The starting design was an 80-residue minibinder modelled against a DUF86 domain-containing protein from Bacillaceae; the target chain may be a single domain of that protein.

Target sequence: MYNVNRKKIEEILNNLKQVLEIVRPILNYSQEQFIEDKFATLALERAMHISVESIVDVGNYLIDGFIMRDPGSYVDIIEILNDERVIPDEEAIKLKQLVEFRKNLVHDYTRLNYNYLFQLFKEMYNAISNFEKYVYEYLRKELG
Starting binder sequence: PPFAFRRSSSGRSGLYAINGQYYSPYRELREFVFANAHLSPADLEREGRAFADQFRPYMSDEDFRDLLRKLQKLLRLVNQ

In silico complex, binder last:
Amino acid sequence: MYNVNRKKIEEILNNLKQVLEIVRPILNYSQEQFIEDKFATLALERAMHISVESIVDVGNYLIDGFIMRDPGSYVDIIEILNDERVIPDEEAIKLKQLVEFRKNLVHDYTRLNYNYLFQLFKEMYNAISNFEKYVYEYLRKELG
Amino acid sequence: PPFAFRRSSSGRSGLYAINGQYYSPYRELREFVFANAHLSPADLEREGRAFADQFRPYMSDEDFRDLLRKLQKLLRLVNQ
């Protein structure tokens, strides 16, 4: 009954999972190890950018497919998903904070705070990783 | 039921509160339309609009017009 682009959602989430696997070892770095490893800093910067875009893009596919209210901002996409019970309150709090960082990744990349990037990654990893589970649970509930 | 309206952080309508419990007009409308998809197209439109009108006192004019646009999308989807 709904027109949801499940194929595209699955493609985005599968890519996100692969990206998170690549950077997962960085969770075990000290702050000093991270800052000094320039390959790790570039990889994490890219992985966090992909994470934000993936969540936003999947959010837009859900909003369009399930005829949810129109978002007014990137953060509003997360608010809509929480309002619709796609994601629980704790997840929404984390993902709003993550999405607020999008501006820094896209526009302020020449002066990115890598210490904060590392802190954010450690704080957000589980929330980013769990997003797939919540999306598939919602799709199963609403389309099954 | 009476509603207390709460805007999202972007200023768009998202949730409303009744006795400390929050509801989404968009989700409620969608659930109503699908639960009544057995009605004739004319009856579903009339009942869907009556249901949506319950939110009117609690939404800005802009947000309510958006809710009605979503009702029309839902009606087209169900009636195909």
């Amino acid at each position: 009954m709904y027109n949801v682009n499940r194929k595209k959602i699955e493609e985005i989430l599968n890519n996100l999972k692969q990206v998170l696997e690549i950077v997962r070892p960085i969770l075990n770095y000290s702050q000093e190890q991270f800052i000094e490893d320039k390959f790790a800093t570039l990889a994490l910067e890219r992985a966090m950018h992909i994470s934000v875009e993936s969540i936003v893009d999947v959010g837009n596919y859900l909003i369009d497919g399930f005829i949810m209210r129109d978002p007014g901002s990137y953060v509003d996409i997360i608010e809509i998903l929480n309002d619709e019970r796609v994601i629980p309150d704790e997840e929404a709090i984390k993902l709003k904070q993550l999405v607020e960082f999008r501006k820094n990744l896209v526009h302020d990349y020449t002066r990115l705070n890598y210490n904060y990037l590392f802190q954010l990654f450690k704080e957000m990893y589980n929330a980013i990783s769990n997003f797939e589970k919540y999306v598939y649970e919602y799709l199963r509930k609403e389309l099954g | 039921p009476p509603f207390a309206f709460r805007r999202s952080s972007s200023g768009r309508s998202g949730l409303y509160a009744i006795n400390g419990q929050y509801y989404s007009p968009y989700r409620e409308l969608r659930e109503f339309v699908f639960a009544n998809a057995h009605l004739s197209p004319a009856d579903l439109e009339r009942e869907g609009r009556a249901f949506a009108d319950q939110f009117r006192p609690y939404m800005s004019d802009e947000d309510f017009r958006d809710l009605l646009r979503k009702l029309q999308k839902l009606l087209r989807l169900v009636n195909q």

Nothing described here was made or tested in a laboratory: every structure, and every statement about binding, is a computed prediction.

The starting binder was placed with a long N-terminal loop and two of its helices against the target. In the loop, binder Ser8 touched target Glu79, Ser10 hydrogen-bonded to target Asp76, Arg12 hydrogen-bonded to the backbone of target Asp70, and Leu15 lay against target Asp83. On helix 1, Tyr26 packed on target Arg69 and Arg27 hydrogen-bonded to the backbone of target Asp83, though close to the like-charged Arg85. Arg30 reached furthest, with a salt bridge to target Glu84 and hydrogen bonds to Tyr2 and to the backbone of Phe66 and Ile67. Phe34 covered target Met1 and Tyr2. On helix 3, Lys70 paired with target Asp70, Lys73 and Leu74 lay on target Ile67, and Leu77 met Met1 and Tyr2. Binder Asp66 sat near target Asp70, a like charge. Each candidate below was built on the incumbent, the best design so far.

The first candidate carried one mutation in the N-terminal loop, arginine 12 to asparagine. It was predicted to bind about as well as the incumbent, which was kept. Arg12 had hydrogen-bonded to the backbone of target Asp70; Asn12 instead hydrogen-bonded to target Asp76 and packed on Arg69. One polar contact probably stood in for another.

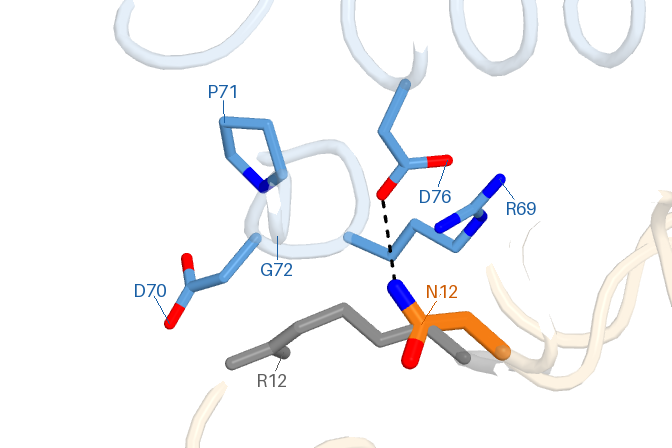
Arginine 12 to asparagine, with the old side chain gray, the new one orange and target residues Arg69, Asp70 and Asp76 among those in blue. Here and below, any dashes link polar atoms that lie close in one sampled model; a bond that most other predictions lack is treated as absent in the text.

The next candidate combined phenylalanine 34 to tyrosine, on helix 1, with aspartate 66 to alanine, on helix 3. It was expected to be a weaker binder, and neither mutation was kept. Tyr34 still packed on target Met1 and Tyr2, and Ala66 removed the like charge near target Asp70. However, binder Leu77 lost its packing on Met1 and Tyr2, which may have outweighed that relief. The pair leaves the two effects unseparated.

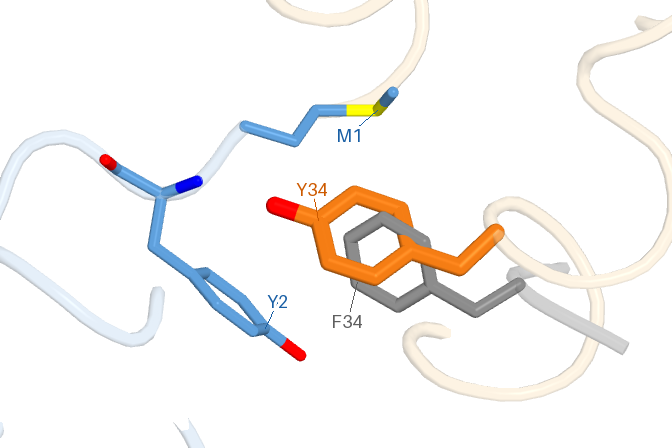
Phenylalanine 34 to tyrosine, beside target residues Met1 and Tyr2.

Leucine 15 to methionine, in the loop, was then tried alone. The calculation favored neither version, so the incumbent stayed. Both side chains packed on target Asp83, and they are similar in size and greasiness, which probably explains the tie. The hydrogen bonds from binder Ser10 and Arg12 disappeared, without a visible penalty.

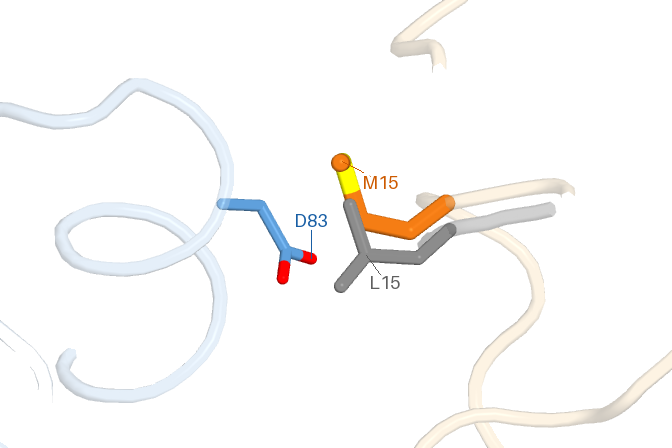
Leucine 15 to methionine, beside target residue Asp83.

Another candidate changed arginine 30 to isoleucine, in the middle of helix 1. The mutation was predicted to weaken binding greatly and was dropped. Arg30 had joined target Glu84, Tyr2 and the backbone of Phe66 and Ile67. Isoleucine has neither charge nor hydrogen-bonding groups in its side chain, so it could replace none of those polar contacts. The model no longer placed the binder with confidence, so no new contacts can be read.

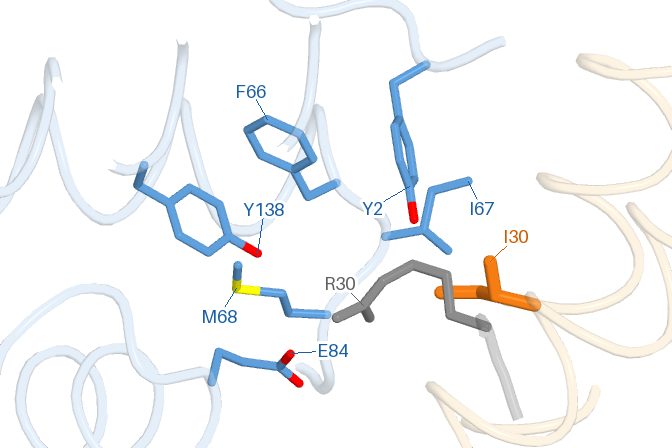
Arginine 30 to isoleucine, near target residues Tyr2, Phe66, Ile67 and Glu84.

Serine 24 to asparagine followed, in the loop just ahead of helix 1. By the model, this candidate was more likely to bind, and it became the incumbent. Ser24 had made only slight contact with target Asp83 and Glu84, whereas Asn24 hydrogen-bonded to the backbone of Asp83 and to Glu84. The longer amide side chain probably reached partners that serine could not. These gains came despite the loss of the Ser10 and Arg12 hydrogen bonds.

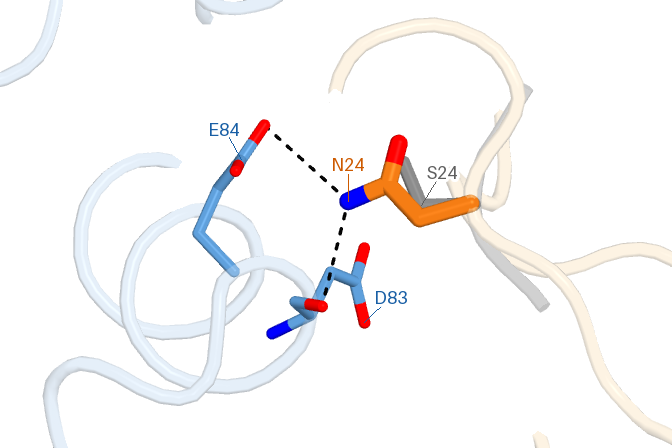
Serine 24 to asparagine, beside target residues Asp83 and Glu84.

With Asn24 in place, a candidate paired asparagine 19 to aspartate, in the loop, with leucine 77 to tyrosine, near the end of helix 3. The pair was expected to hurt, and the incumbent was retained. Residue 19 had no steady target contact in either form. Leu77 had packed on target Met1 and Tyr2, while Tyr77 packed on Ile67 instead. Losing cover over the target's first residues may have cost binding, but the mutations were not tested apart.

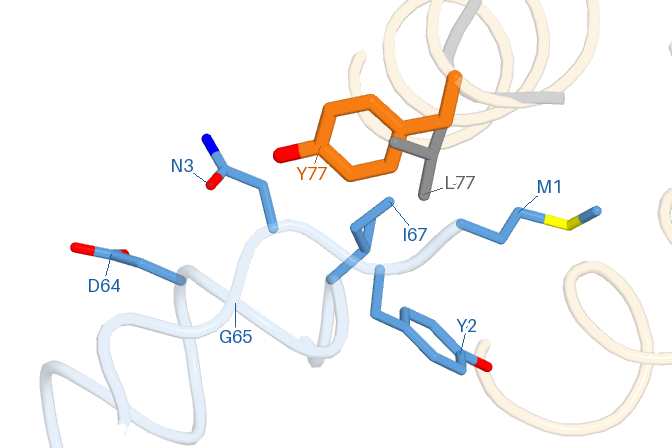
Leucine 77 to tyrosine, near target residues Met1, Tyr2 and Ile67.

The following candidate joined proline 1 to serine, at the binder's N-terminus, with lysine 70 to asparagine, on helix 3. Together they were predicted to strengthen binding, and both were carried forward. Residue 1 met no target residue before or after. Lys70 had formed a salt bridge with target Asp70; Asn70 gave that up, kept its packing on Ile67 and hydrogen-bonded to the backbone of Ile67 and Met68. An amide suits exposed backbone, which may have helped, though the pair does not show which mutation mattered.

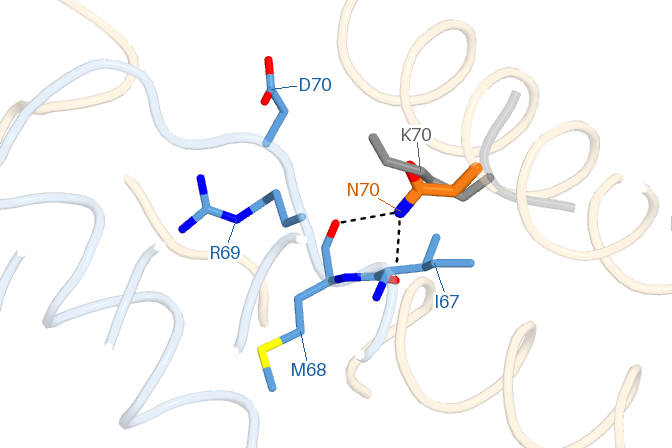
Lysine 70 to asparagine, near target residues Ile67, Met68 and Asp70.

Arginine 27 to glutamate, on helix 1, was the next mutation. It was strongly disfavored by the calculation and was not adopted. In the new incumbent, Arg27 formed salt bridges with target Glu84 and Glu142. Glutamate would turn that attraction into repulsion, the likely reason the model lost confidence in the binder's placement.

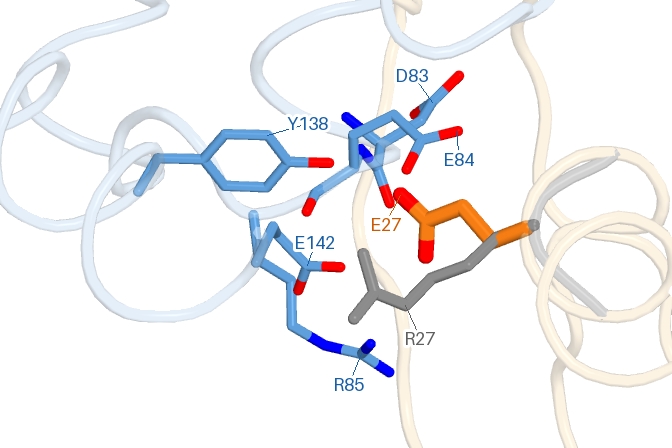
Arginine 27 to glutamate, laid onto the earlier design's pose, near target residues Glu84, Arg85 and Glu142.

Position 70 was then revisited alone, asparagine 70 to isoleucine. This candidate was less likely to bind, by the model, and Asn70 stayed. Ile70 packed on target Ile67 and Arg69, but its hydrocarbon side chain could not keep the hydrogen bonds to the backbone of Ile67 and Met68. Their loss probably outweighed the added packing.

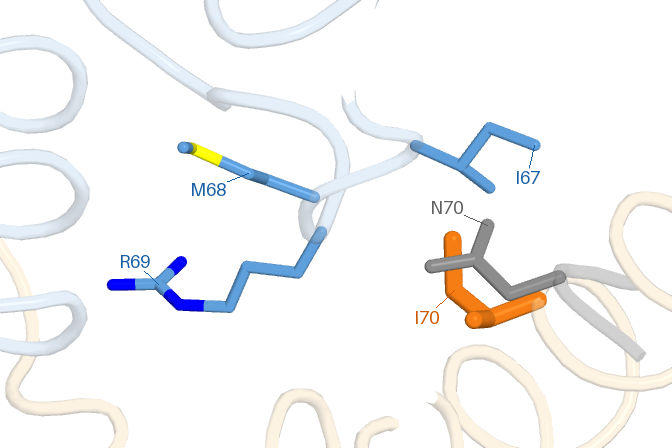
Asparagine 70 to isoleucine, beside target residues Ile67, Met68 and Arg69.

One candidate carried phenylalanine 32 to histidine on helix 1, aspartate 53 to glutamate on helix 2 and, again, leucine 77 to tyrosine on helix 3. The set was expected to help, and all three mutations entered the incumbent. Residues 32 and 53 had no steady target contact in either form. Tyr77 kept Leu77's packing on target Met1 and Ile67 and added hydrogen bonds to the backbone of Met1 and Asn3, a plausible source of the gain. Still, no single mutation can be credited, and tyrosine 77 had been part of a weaker-ranked pair before position 70 changed.

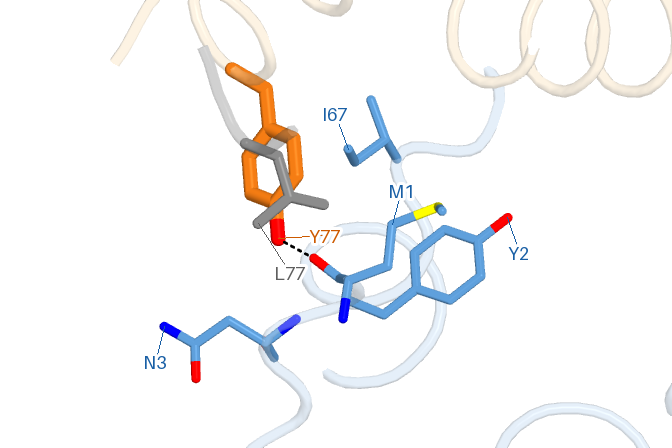
Leucine 77 to tyrosine, near target residues Met1, Asn3 and Ile67.

Serine 8 to glycine, in the loop, was next combined with phenylalanine 34 to tyrosine, on helix 1. Weaker binding was predicted, and neither mutation was kept. Residue 8 made only slight contact in either form, with target Ser73 as serine and Glu79 as glycine. Phe34 had packed on Tyr2 and Ile67; Tyr34 packed on Met1 and Tyr2. Adding a polar hydroxyl while losing the greasy Ile67 contact may have hurt, but the pairing leaves doubt.

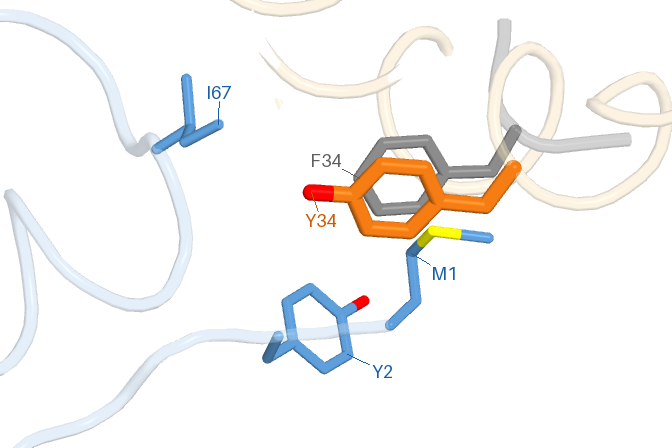
Phenylalanine 34 to tyrosine, near target residues Met1, Tyr2 and Ile67.

Leucine 15 to tyrosine put a large aromatic in the loop. The candidate was expected to be a much weaker binder, and Leu15 remained. Tyr15 actually gained hydrogen bonds, to target Arg85 and to the backbone of Asn82 and Asp83. Yet the binder shifted, and the backbone of Arg12 lost its hydrogen bonds to target Arg69 and Asp76. The ring was probably too bulky for the loop's earlier placement.

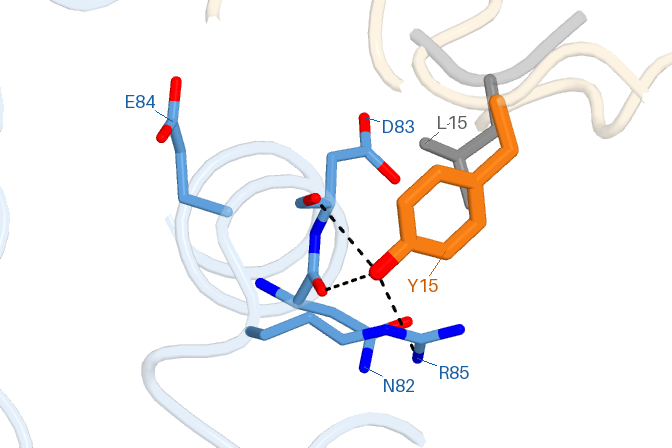
Leucine 15 to tyrosine, near target residues Asn82, Asp83 and Arg85.

A further candidate changed arginine 30 to asparagine on helix 1 and lysine 73 to asparagine on helix 3. The two were predicted to weaken binding greatly, and both were rejected. Arg30 had paired with target Glu84, and Lys73 with target Asp70. Neutral asparagines could preserve neither salt bridge, which probably contributed to the loss of a confident placement. Their separate shares are unknown.

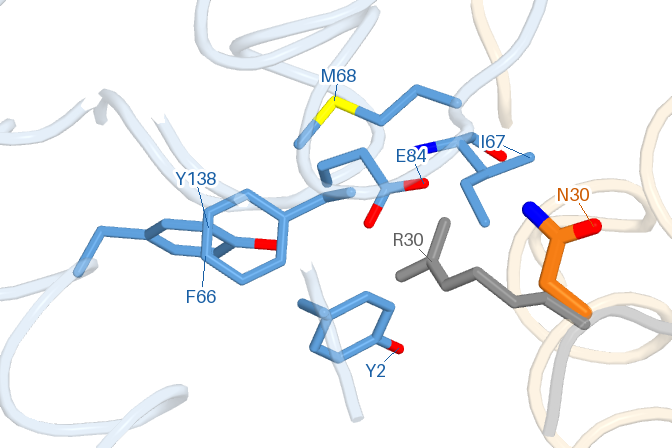
Arginine 30 to asparagine, laid onto the earlier design's pose, near target residues Tyr2, Phe66 and Glu84.

Glycine 11 to tyrosine, in the loop, came with aspartate 66 to tyrosine, on helix 3. The calculation strongly disfavored the pair, and the incumbent stood. Gly11 had lightly touched target Ser73, Val75 and Asp76, and Asp66 had brushed Arg69; neither tyrosine held a steady contact. The Arg12 backbone hydrogen bond to Asp76 also vanished. Two bulky rings may have crowded the interface, but their effects cannot be divided.

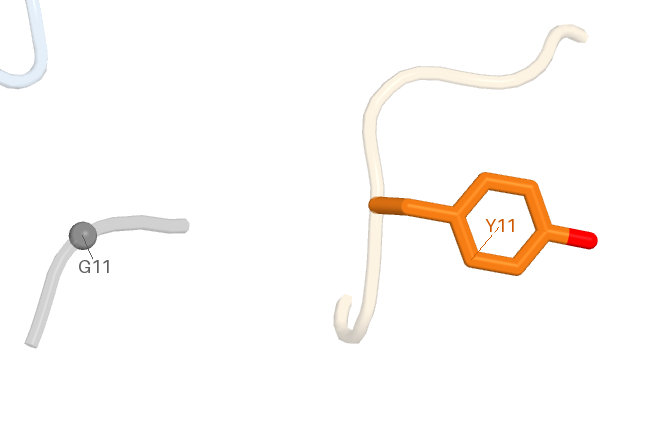
Glycine 11 to tyrosine, with the old binder laid onto the new pose and no target residue close enough to be drawn.

Three mutations were then combined: alanine 4 to glutamate and leucine 15 to phenylalanine in the loop, and isoleucine 18 to alanine in the short strand. This candidate was expected to be a weaker binder, and none was retained. Residues 4 and 18 lacked steady target contact throughout, while Phe15 lost Leu15's packing on target Asp83. The binder shifted, and backbone hydrogen bonds from Arg12 and Gly14 were lost. New contacts from binder Tyr16 and Tyr22 evidently did not compensate. Phe15's bulk may have contributed, but the set does not isolate it.

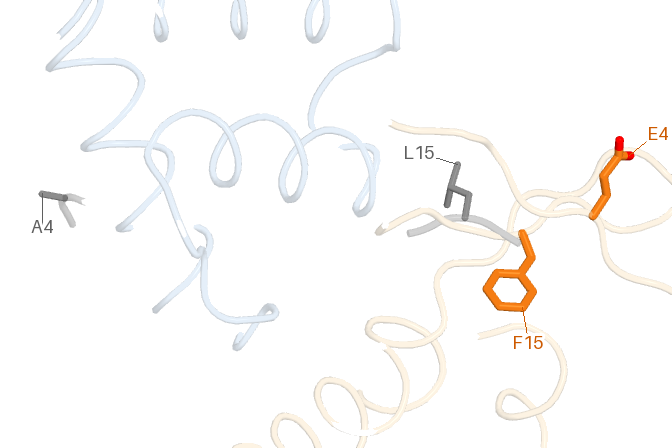
Leucine 15 to phenylalanine and alanine 4 to glutamate, with the old binder laid onto the new pose and no target residue close enough to be drawn.

Phenylalanine 5 to tryptophan, also in the loop, was tested alone. Binding was predicted to be essentially unchanged, and Phe5 was kept. Neither aromatic side chain had steady contact with the target, which fits the neutral result.

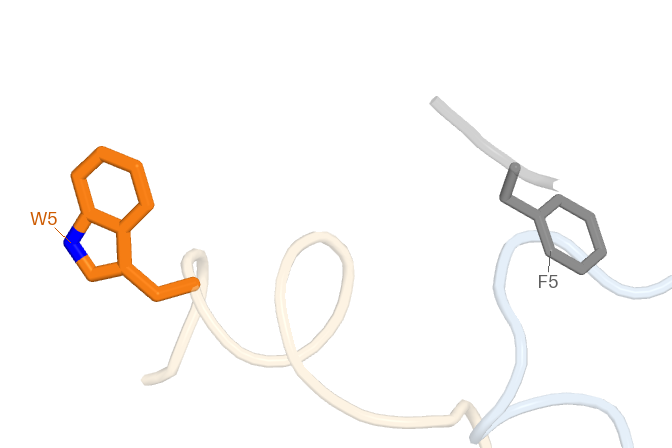
Phenylalanine 5 to tryptophan, with the old binder laid onto the new pose and no target residue close enough to be drawn.

Arginine 7 to histidine, in the loop, was paired with asparagine 70 to glutamate, on helix 3. The model rated this candidate far less likely to bind, and neither mutation was accepted. Residue 7 had no steady contact in either form. Glu70 packed on target Arg69 and hydrogen-bonded to the backbone of Asp70, but it also brought a negative charge close to that aspartate. Repulsion may have contributed to the shift in the pose and the loss of Arg12's contacts with Arg69.

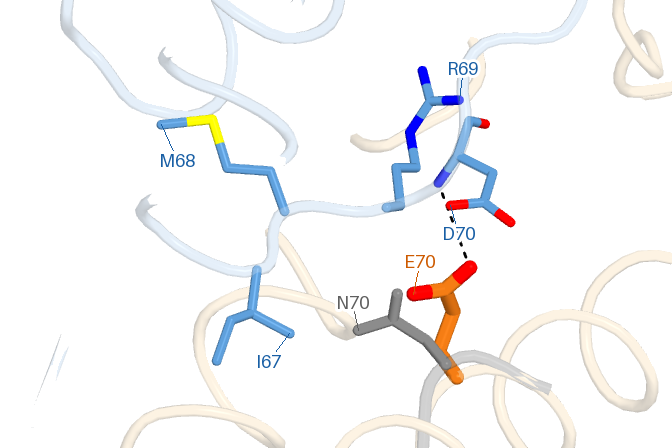
Asparagine 70 to glutamate, near target residues Ile67, Met68, Arg69 and Asp70.

The best design overall was therefore the incumbent carrying serine 1, asparagine 24, histidine 32, glutamate 53, asparagine 70 and tyrosine 77. It was predicted to bind far better than the starting design, and its modelled placement was confident.

Final binder sequence: SPFAFRRSSSGRSGLYAINGQYYNPYRELREHVFANAHLSPADLEREGRAFAEQFRPYMSDEDFRDLLRNLQKLLRYVNQ

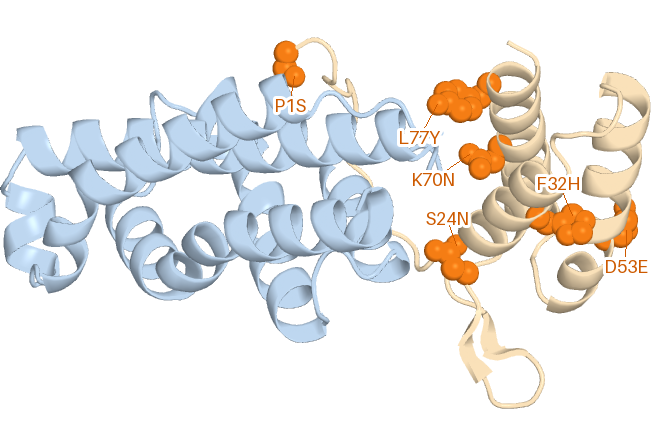
The whole final complex, with the target pale blue, the binder pale orange and the side chains that differ from the start shown as orange spheres.

Taken together, the predictions favored a binder that answers this target's acidic helix surface with positive charge. Arginine was preferred at positions 27 and 30, facing target Glu84, with Glu142 also within reach of Arg27. Glutamate at 27 and isoleucine at 30 were each strongly disfavored alone. Lysine 73 paired with target Asp70, but its replacement was tested only alongside that of Arg30.

Around the target's loops, side chains that hydrogen-bond to exposed backbone were favored. Asparagine 24 outranked serine, and asparagine 70 outranked isoleucine, each in a single-mutation comparison. The advantage of asparagine 70 over lysine remains tied to the change at residue 1. Tyrosine 77 suited the final design, where it reached the backbone of target Met1 and Asn3, but its effect was never isolated.

Greasy contacts mattered too. Phenylalanine 34 was the safer choice against target Tyr2 and Ile67, since both candidates with tyrosine there ranked lower, though each carried a second mutation. Leucine or methionine suited position 15 beside Asp83, while tyrosine was strongly disfavored, and phenylalanine ranked lower in a combined set. Glycine 11 was best left small, with the caution that its only replacement was paired with another. The predictions thus advise against adding acidic side chains near target Asp70, Glu84 and Glu142, and against bulky rings in the loop where it lies close to the target.